# A helical minibinder against a Thermoprotei protein phosphatase

The starting design was a 64-residue minibinder that rested its first two helices against a protein phosphatase from Thermoprotei. All structures and binding outcomes here came from computation, and none was measured.

Target sequence: MVISWVVRNKVAASGKPSSFGDIKLWKAEGIGSVVVLNEDHELKHLGGLQGYLEVLRDLGFEVLSTPIRDFWIPTLEQALETVKWIESRVKAGDKVLIHCNAGLGRTGVISACYLVYTQGMSWREAVAKVREARPGSLENLVQEKFVEKFEKYVKKRGGP

Starting binder: GYTQEEVYRQARQNFRDLFARIAANGGEPTAEQREDYEFLRSLFLDHIPEDELDRLIAEARAAQ

Here is the predicted structure of the unmutated complex.
């Protein structure tokens, strides 16, 4: 399992665990909060979505489950709620891991949206930074366009 | 950026996937699926001439 730090020692990206043993790496890095972007069918090897979430919570993780269809995008409201949750965990002193299947597409979208929202990056800057941290992040034009749409959405609402 | 070949490939795949999902739920698009269609069409109009995109969409719809 490869963990990539989108924001050093605060926000990380990875693929889904191959087994519960991989989760030891999260603990070793001091990660205490997890965003799960997977749908149920992607997690059968870990007991399905609900079984997986129960194990994470039993291990002491704060968990947000907010499924996004593979190769697709969240809603604008879903993305905003997710990045606000990540921000709240970071502000509480926790480290947050975001994962989907490979940790590239859907995870890249949420990671880029986080940078747009919390650091005021343009969508282009955010996408570039996520790709620098984890090469191959954001897997298609739809996902790139979503980050642009999200930038407009949050800047319109919270503008300078 | 993406090559034109990659752009056309992505457009075909996205519209095929959308129409397959519409067919799977009875052939009537949901409000969300209609929004997805408009989002996809607007996106790919930035990259593909309108007449070519309309033909691509028609081909994807017919593949159902």
């Amino acid at each position: 399992m490869v963990i990539s730090w989108v924001v050093r020692n605060k926000v990380a990206a990875s693929g889904k665990p191959s087994s519960f043993g991989d989760i030891k790496l999260w603990k070793a890095e001091g990660i205490g909060s997890v965003v799960v972007l997977n749908e149920d069918h992607e997690l059968k090897h870990l007991g399905g979505l609900q079984g997986y979430l129960e194990v994470l919570r039993d291990l002491g993780f704060e968990v947000l489950s907010t499924p996004i269809r593979d190769f697709w995008i969240p809603t604008l409201e879903q993305a905003l709620e997710t990045v606000k949750w990540i921000e709240s965990r970071v502000k509480a002193g926790d480290k947050v891991l975001i994962h989907c299947n490979a940790g590239l597409g859907r995870t890249g979208v949420i990671s880029a949206c986080y940078l747009v929202y919390t650091q005021g990056m343009s969508w282009r800057e955010a996408v570039a930074k996520v790709r620098e941290a984890r090469p191959g992040s954001l897997e298609n034009l739809v996902q790139e366009k979503f980050v642009e749409k999200f930038e407009k959405y949050v800047k319109k609402r919270g503008g300078p | 950026g993406y090559t034109q070949e990659e752009v056309y490939r992505q457009a075909r795949q996205n519209f095929r996937d959308l129409f397959a999902r519409i067919a799977a739920n009875g052939g009537e698009p949901t409000a969300e699926q209609r929004e997805d269609y408009e989002f996809l069409r607007s996106l790919f109009l930035d990259h593909i001439p309108e007449d070519e995109l309309d033909r691509l969409i028609a081909e994807a719809r017919a593949a159902q």

Residues numbered up to 64 belong to the binder, and those from 69 upward to the target. Tyr2, Val7, Gln10, Leu43 and His47 gathered around the target's Leu141, while Asp36 and Leu40 lay against a loop carrying Trp72. Between them, Phe39 reached Ile73, Val142, Lys145 and Lys149. Asp46 paired with Lys145, and Arg21 sat beside the like-charged Arg69.

## Variant 1: Phe14

The first change put phenylalanine in place of Asn14, a first-helix residue that only grazed Trp72 and Val142. The predicted effect on affinity was beneficial, and this variant became the current lead.

The ring packed against Trp72, Asn140 and Val142, although the Asp46 salt bridge was lost. A large nonpolar side chain probably filled a greasy space that the small amide had left open.

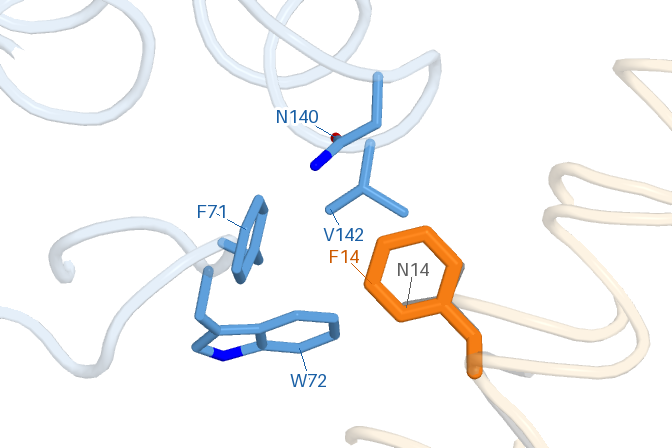
Phenylalanine (orange) in place of Asn14 (gray), with the target's Phe71, Trp72, Asn140 and Val142 (blue). In every panel, a dashed line is a polar contact in that particular model; a bond that most other predictions lack is treated as absent in the text.

## Variant 2: Leu10, Ala21, Phe43, Phe47

This variant had leucine in place of Gln10, alanine in place of Arg21, and phenylalanine in place of both Leu43 and His47. Gln10 had hydrogen-bonded to the Leu141 backbone, Arg21 had touched Arg69, and the other two had leaned on Leu141. Predicted binding deteriorated sharply against the current lead.

No reliable binding mode emerged. The missing hydrogen bond or crowding around Leu141 could have been responsible.

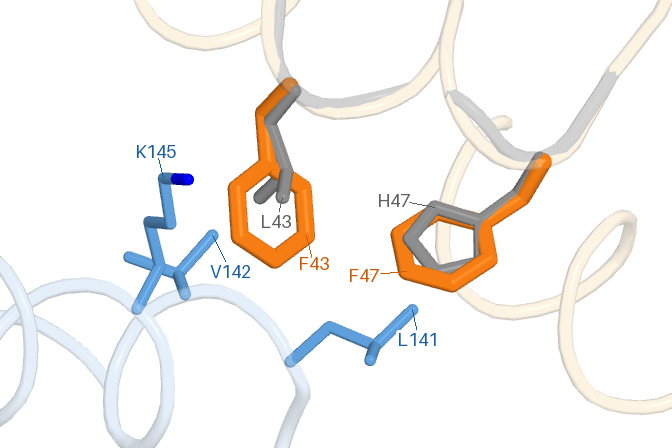
Phe43 and Phe47, laid onto the earlier pose, with Leu141, Val142 and Lys145.

## Variant 3: His21, Glu36, Ala40, Tyr44

Next came histidine in place of Arg21, glutamate in place of Asp36, alanine in place of Leu40 and tyrosine in place of Phe44. The old residues had touched Arg69 (Arg21), Trp72 (Asp36 and Leu40) and Leu141 (Phe44). This binder was expected to stick far worse than the current lead.

Its placement was uncertain, so contacts could not explain the loss. Less nonpolar cover for Trp72 was one possibility.

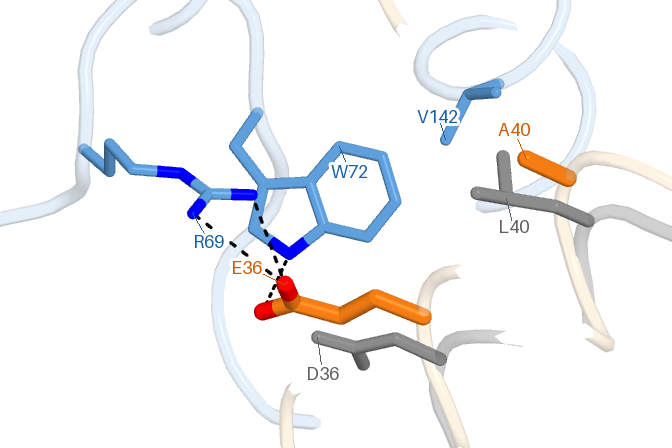
Glu36 and Ala40, with the target's Arg69, Trp72 and Val142.

## Variant 4: His10, Leu39, Ile40, Gln43

Here histidine stood in place of Gln10, leucine in place of Phe39, isoleucine in place of Leu40 and glutamine in place of Leu43. Besides the backbone hydrogen bond, these positions had supplied packing from Trp72 across Val142 to Lys149. The computed effect on affinity was strongly detrimental.

The binder found no dependable position. Shrinking the central ring while making its neighbor polar may have weakened the hydrophobic center, though neither change was isolated.

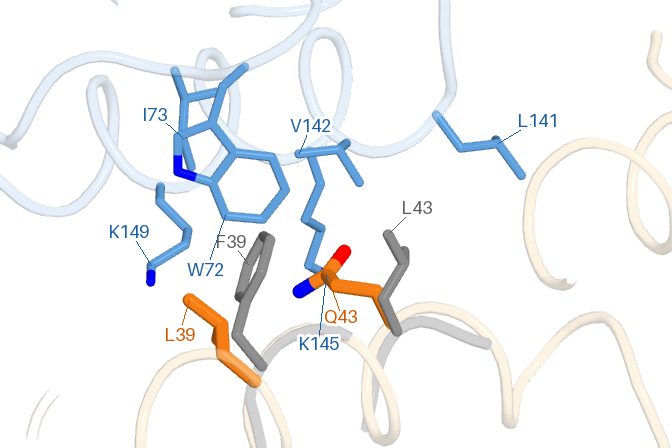
Leu39 and Gln43, laid onto the earlier pose, with Trp72, Ile73, Leu141, Val142, Lys145 and Lys149.

## Variant 5: Arg32, Val43

The second helix received arginine in place of Glu32, which had no lasting contact, and valine in place of Leu43, which had touched Leu141, Val142 and Lys145. Predicted binding improved, and both changes entered the current lead.

Arg32 reached Thr75, and Val43 kept Leu141 and Lys145. Elsewhere Leu40 met Val142, Phe39 reached Phe146, and Asp17 formed a salt bridge with Arg69. The shorter valine may have let the helix settle, but the arginine could equally have produced the gain.

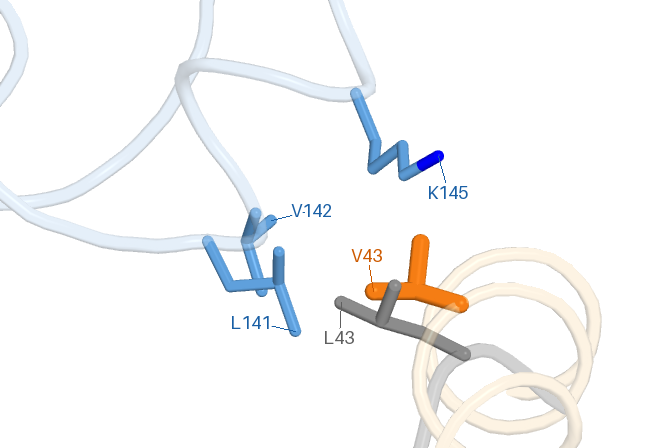
Valine in place of Leu43, with Leu141, Val142 and Lys145.

## Variant 6: Leu43, Phe47

Leucine returned in place of Val43, alongside phenylalanine in place of His47. Both old residues had touched Leu141, and the valine also Lys145. The binder was predicted to stick less well than the current lead.

Leu43 regained Val142 and Phe47 added Lys145, but Tyr2 lost a hydrogen bond to the Asn140 backbone. The combined bulk perhaps disturbed the fit around Leu141.

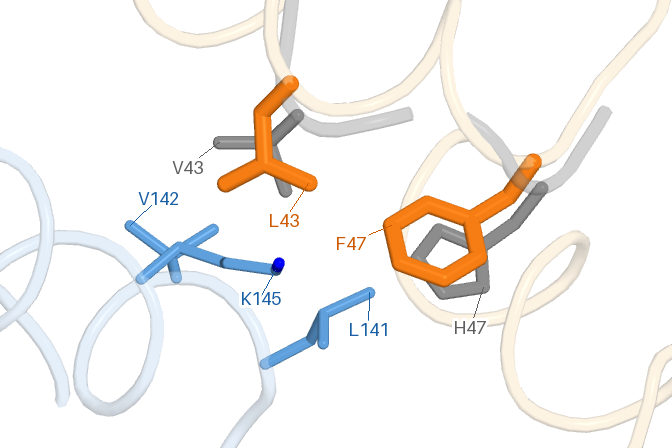
Leu43 and Phe47, with the target's Leu141, Val142 and Lys145.

## Variant 7: Asp2, Asn46

This variant carried aspartate in place of Tyr2, which had covered Asn140 and Leu141 and bonded to the Asn140 backbone. It also had asparagine in place of Asp46, which by now only brushed Lys145. The expected effect on affinity was severely detrimental.

Asp2 made no stable contact, while Asn46 brushed Lys145 as before. Losing the tyrosine was the likelier cause, since a short carboxylate cannot cover a leucine as a ring does.

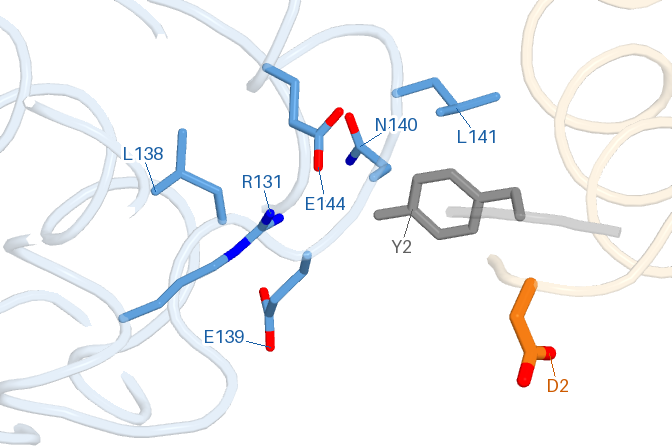
Aspartate in place of Tyr2, with Arg131, Leu138, Glu139, Asn140, Leu141 and Glu144.

## Variant 8: Tyr47

A single change put tyrosine in place of His47, which rested on Leu141. Modelled binding held steady, and the current lead kept its histidine.

Tyrosine made the same contact, and the Asp17 salt bridge dropped out. Either ring apparently sufficed here, which pointed suspicion for the loss in variant 6 toward Leu43.

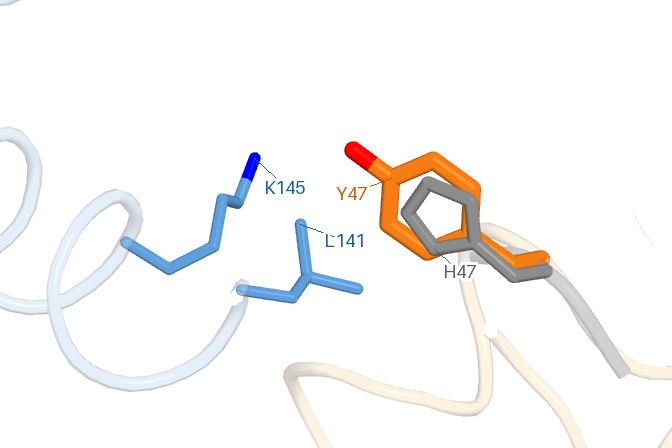
Tyrosine in place of His47, with Leu141 and Lys145.

## Variant 9: Val14, Asp39, Trp46, Val47

Valine went in place of both Phe14 and His47, aspartate in place of Phe39, and tryptophan in place of Asp46. The phenylalanines had flanked Val142, His47 had touched Leu141, and Asp46 had skimmed Lys145. This binder was predicted to hold on far more weakly than the current lead.

No convincing complex formed. Removing both central rings and putting a charge near Ile73 and Val142 plausibly dismantled the hydrophobic contact.

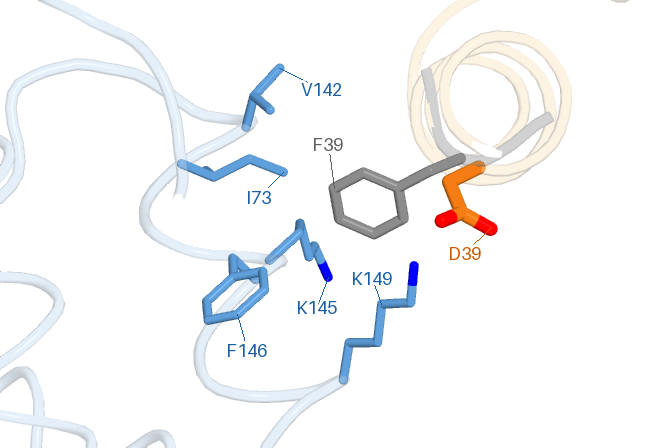
Asp39, laid onto the earlier pose, with Ile73, Val142, Lys145, Phe146 and Lys149.

## Variant 10: Ile7, Phe13, Leu36, Leu63

The changes were isoleucine in place of Val7, phenylalanine in place of Gln13, leucine in place of Asp36 and leucine in place of Ala63. Of the old residues, only Asp36 consistently touched the target at this stage, at Trp72. The predicted effect on affinity was favorable, and all four were carried into the current lead.

Phe13 packed on Phe71, and Leu36 on Trp72 and Ile73. Phe14 also reached Phe71, and Asp17 hydrogen-bonded to Trp72. Better cover of this hydrophobic loop probably explained the gain, as Ile7 and Leu63 made no lasting contact.

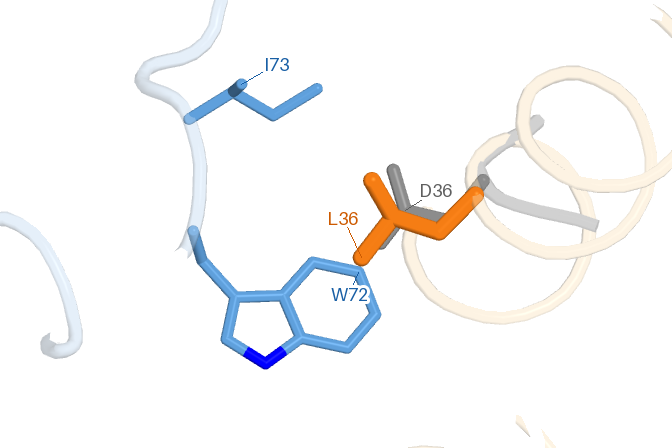
Leucine in place of Asp36, with Trp72 and Ile73.

## Variant 11: Ser10, Pro39

Serine stood in place of Gln10, the partner of the Leu141 backbone, and proline in place of Phe39, which had spanned Ile73 to Lys149. Computed binding fell far below that of the current lead.

The binder could not be placed with confidence. Proline removes the ring and tends to disrupt a helix, while serine was probably too short for glutamine's hydrogen bond.

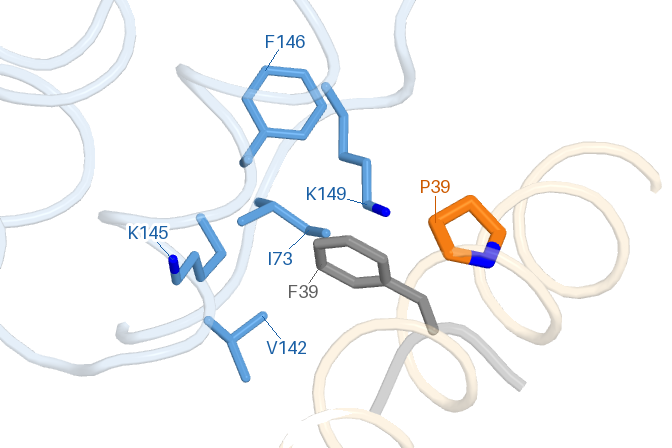
Proline in place of Phe39, with Ile73, Val142, Lys145, Phe146 and Lys149.

## Variant 12: Phe2, Met21, Tyr39, Tyr44

This variant had phenylalanine in place of Tyr2, methionine in place of Arg21, and tyrosine in place of both Phe39 and Phe44. Tyr2 had hydrogen-bonded to Asn140 and Glu144, Arg21 had adjoined Arg69, and both phenylalanines had touched Val142. The binder was expected to stick about as well as the current lead, which stayed unchanged.

Phe2 lost those bonds but still covered Asn140 and Leu141, and Met21 touched Arg69 and Trp72. Tyr39 traded some packing for backbone hydrogen bonds to Val142 and Phe146, while Tyr44 kept the old contacts. The rings seemed to matter more than the hydroxyls, although gains and losses may have cancelled.

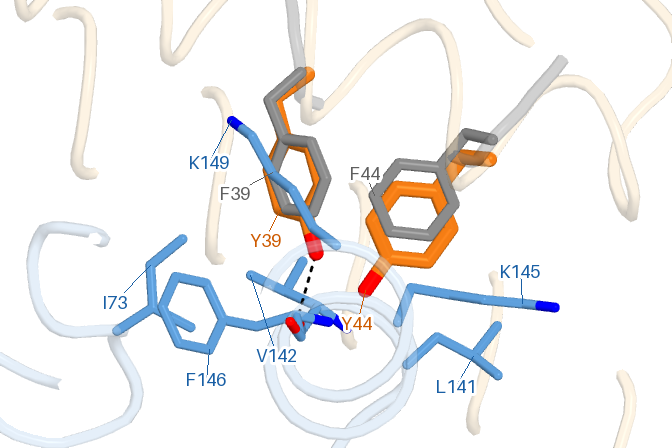
Tyr39 and Tyr44, with Ile73, Leu141, Val142, Lys145, Phe146 and Lys149.

## Variant 13: Thr40

The only change was threonine in place of Leu40, which had lain against Trp72 and Val142. No appreciable effect on affinity was predicted, and the leucine stayed.

Threonine scarcely reached either partner. Presumably Phe14, Leu36 and Phe39 covered that surface well enough without it.

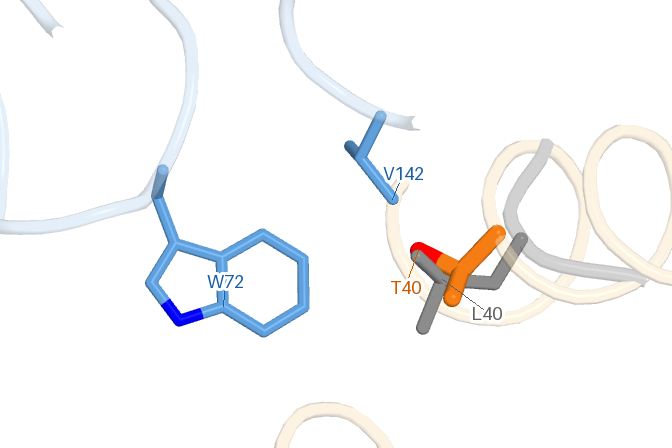
Threonine in place of Leu40, with Trp72 and Val142.

## Variant 14: Tyr10, Tyr13, Leu17, Ala21

The first helix took tyrosine in place of both Gln10 and Phe13, leucine in place of Asp17, and alanine in place of Arg21. The old residues had engaged the Leu141 backbone (Gln10), Phe71 (Phe13), Trp72 (Asp17) and Arg69 (Asp17 and Arg21). Predicted binding deteriorated greatly against the current lead.

Both tyrosines touched Phe71, Leu17 packed on Arg69 and Trp72, and Ala21 lost contact. The salt bridge and hydrogen bonds of Gln10 and Asp17 were gone, and packing apparently could not replace them.

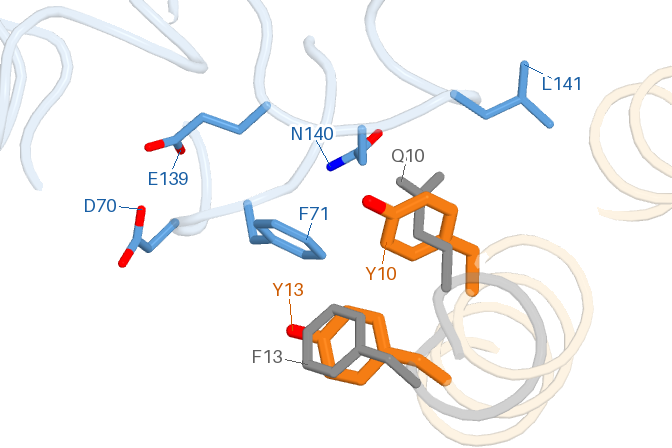
Tyr10 and Tyr13, with Asp70, Phe71, Glu139, Asn140 and Leu141.

## Variant 15: Leu13, Trp14, His32, Ala43

Here leucine stood in place of Phe13, tryptophan in place of Phe14, histidine in place of Arg32 and alanine in place of Val43. Both rings had touched Phe71, Arg32 had bonded to the backbone of Ile73 and Pro74, and Val43 had met Leu141 and Lys145. This binder was modelled as sticking much worse than the current lead.

Trp14 added Ile73, but Leu13 lost Phe71, His32 lost the backbone bonds, and Ala43 lost Leu141. The three shorter side chains probably gave up too much, and the tryptophan may also have displaced its neighbors from Trp72.

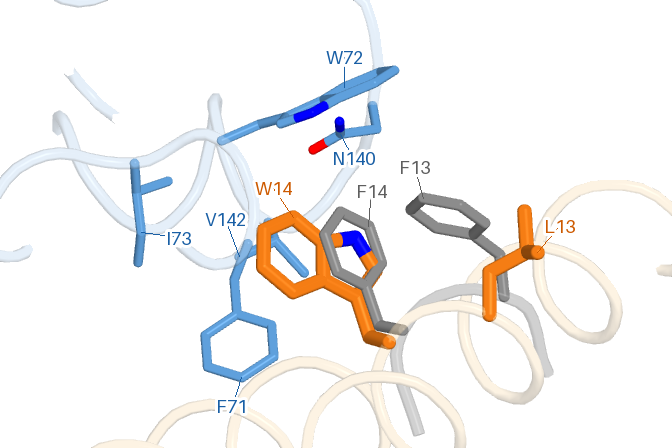
Trp14 and Leu13, with Phe71, Trp72, Ile73, Asn140 and Val142.

## Variant 16: Val13, Met36

This variant had valine in place of Phe13, which had touched Phe71, and methionine in place of Leu36, which had covered Trp72 and Ile73. The predicted effect on affinity was detrimental.

Met36 kept both partners, whereas Val13 made no stable contact and Phe14 also slipped off Phe71. Losing the ring at position 13 was the more likely cause.

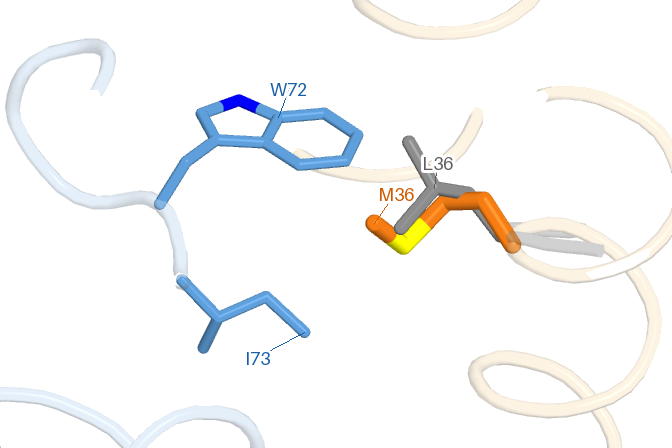
Methionine in place of Leu36, with Trp72 and Ile73.

## The final design

Variant 10 was the best overall, with a confidently modelled interface and far better predicted binding than the start. It differed from the start by Ile7, Phe13, Phe14, Arg32, Leu36, Val43 and Leu63.

Final binder: GYTQEEIYRQARFFFRDLFARIAANGGEPTARQRELYEFLRSVFLDHIPEDELDRLIAEARALQ

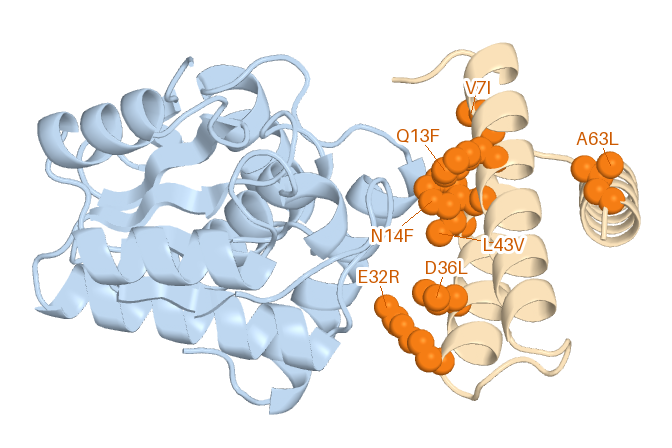
The final complex, with the target pale blue, the binder pale orange and side chains that differ from the start as orange spheres.

## What this target wants

The predictions favored nonpolar cover across two neighboring patches, the Phe71–Ile73 loop and Leu141–Val142. Phenylalanine at binder position 14 bridged them and was the only gain traced to a single change. The other preferences were inferred mostly from combined changes: rings at 2, 13, 39 and 44, leucine at 36, and valine at 43. Position 40 tolerated threonine, and 47 tolerated tyrosine.

Around that center, the predictions favored polar side chains with specific partners: Gln10 for the Leu141 backbone, Asp17 for Arg69 and Trp72, and Arg32 for the backbone of Ile73 and Pro74. They argued against replacing the rings with small or charged residues, putting proline in the second helix, crowding Leu141, or trading those polar contacts for extra packing.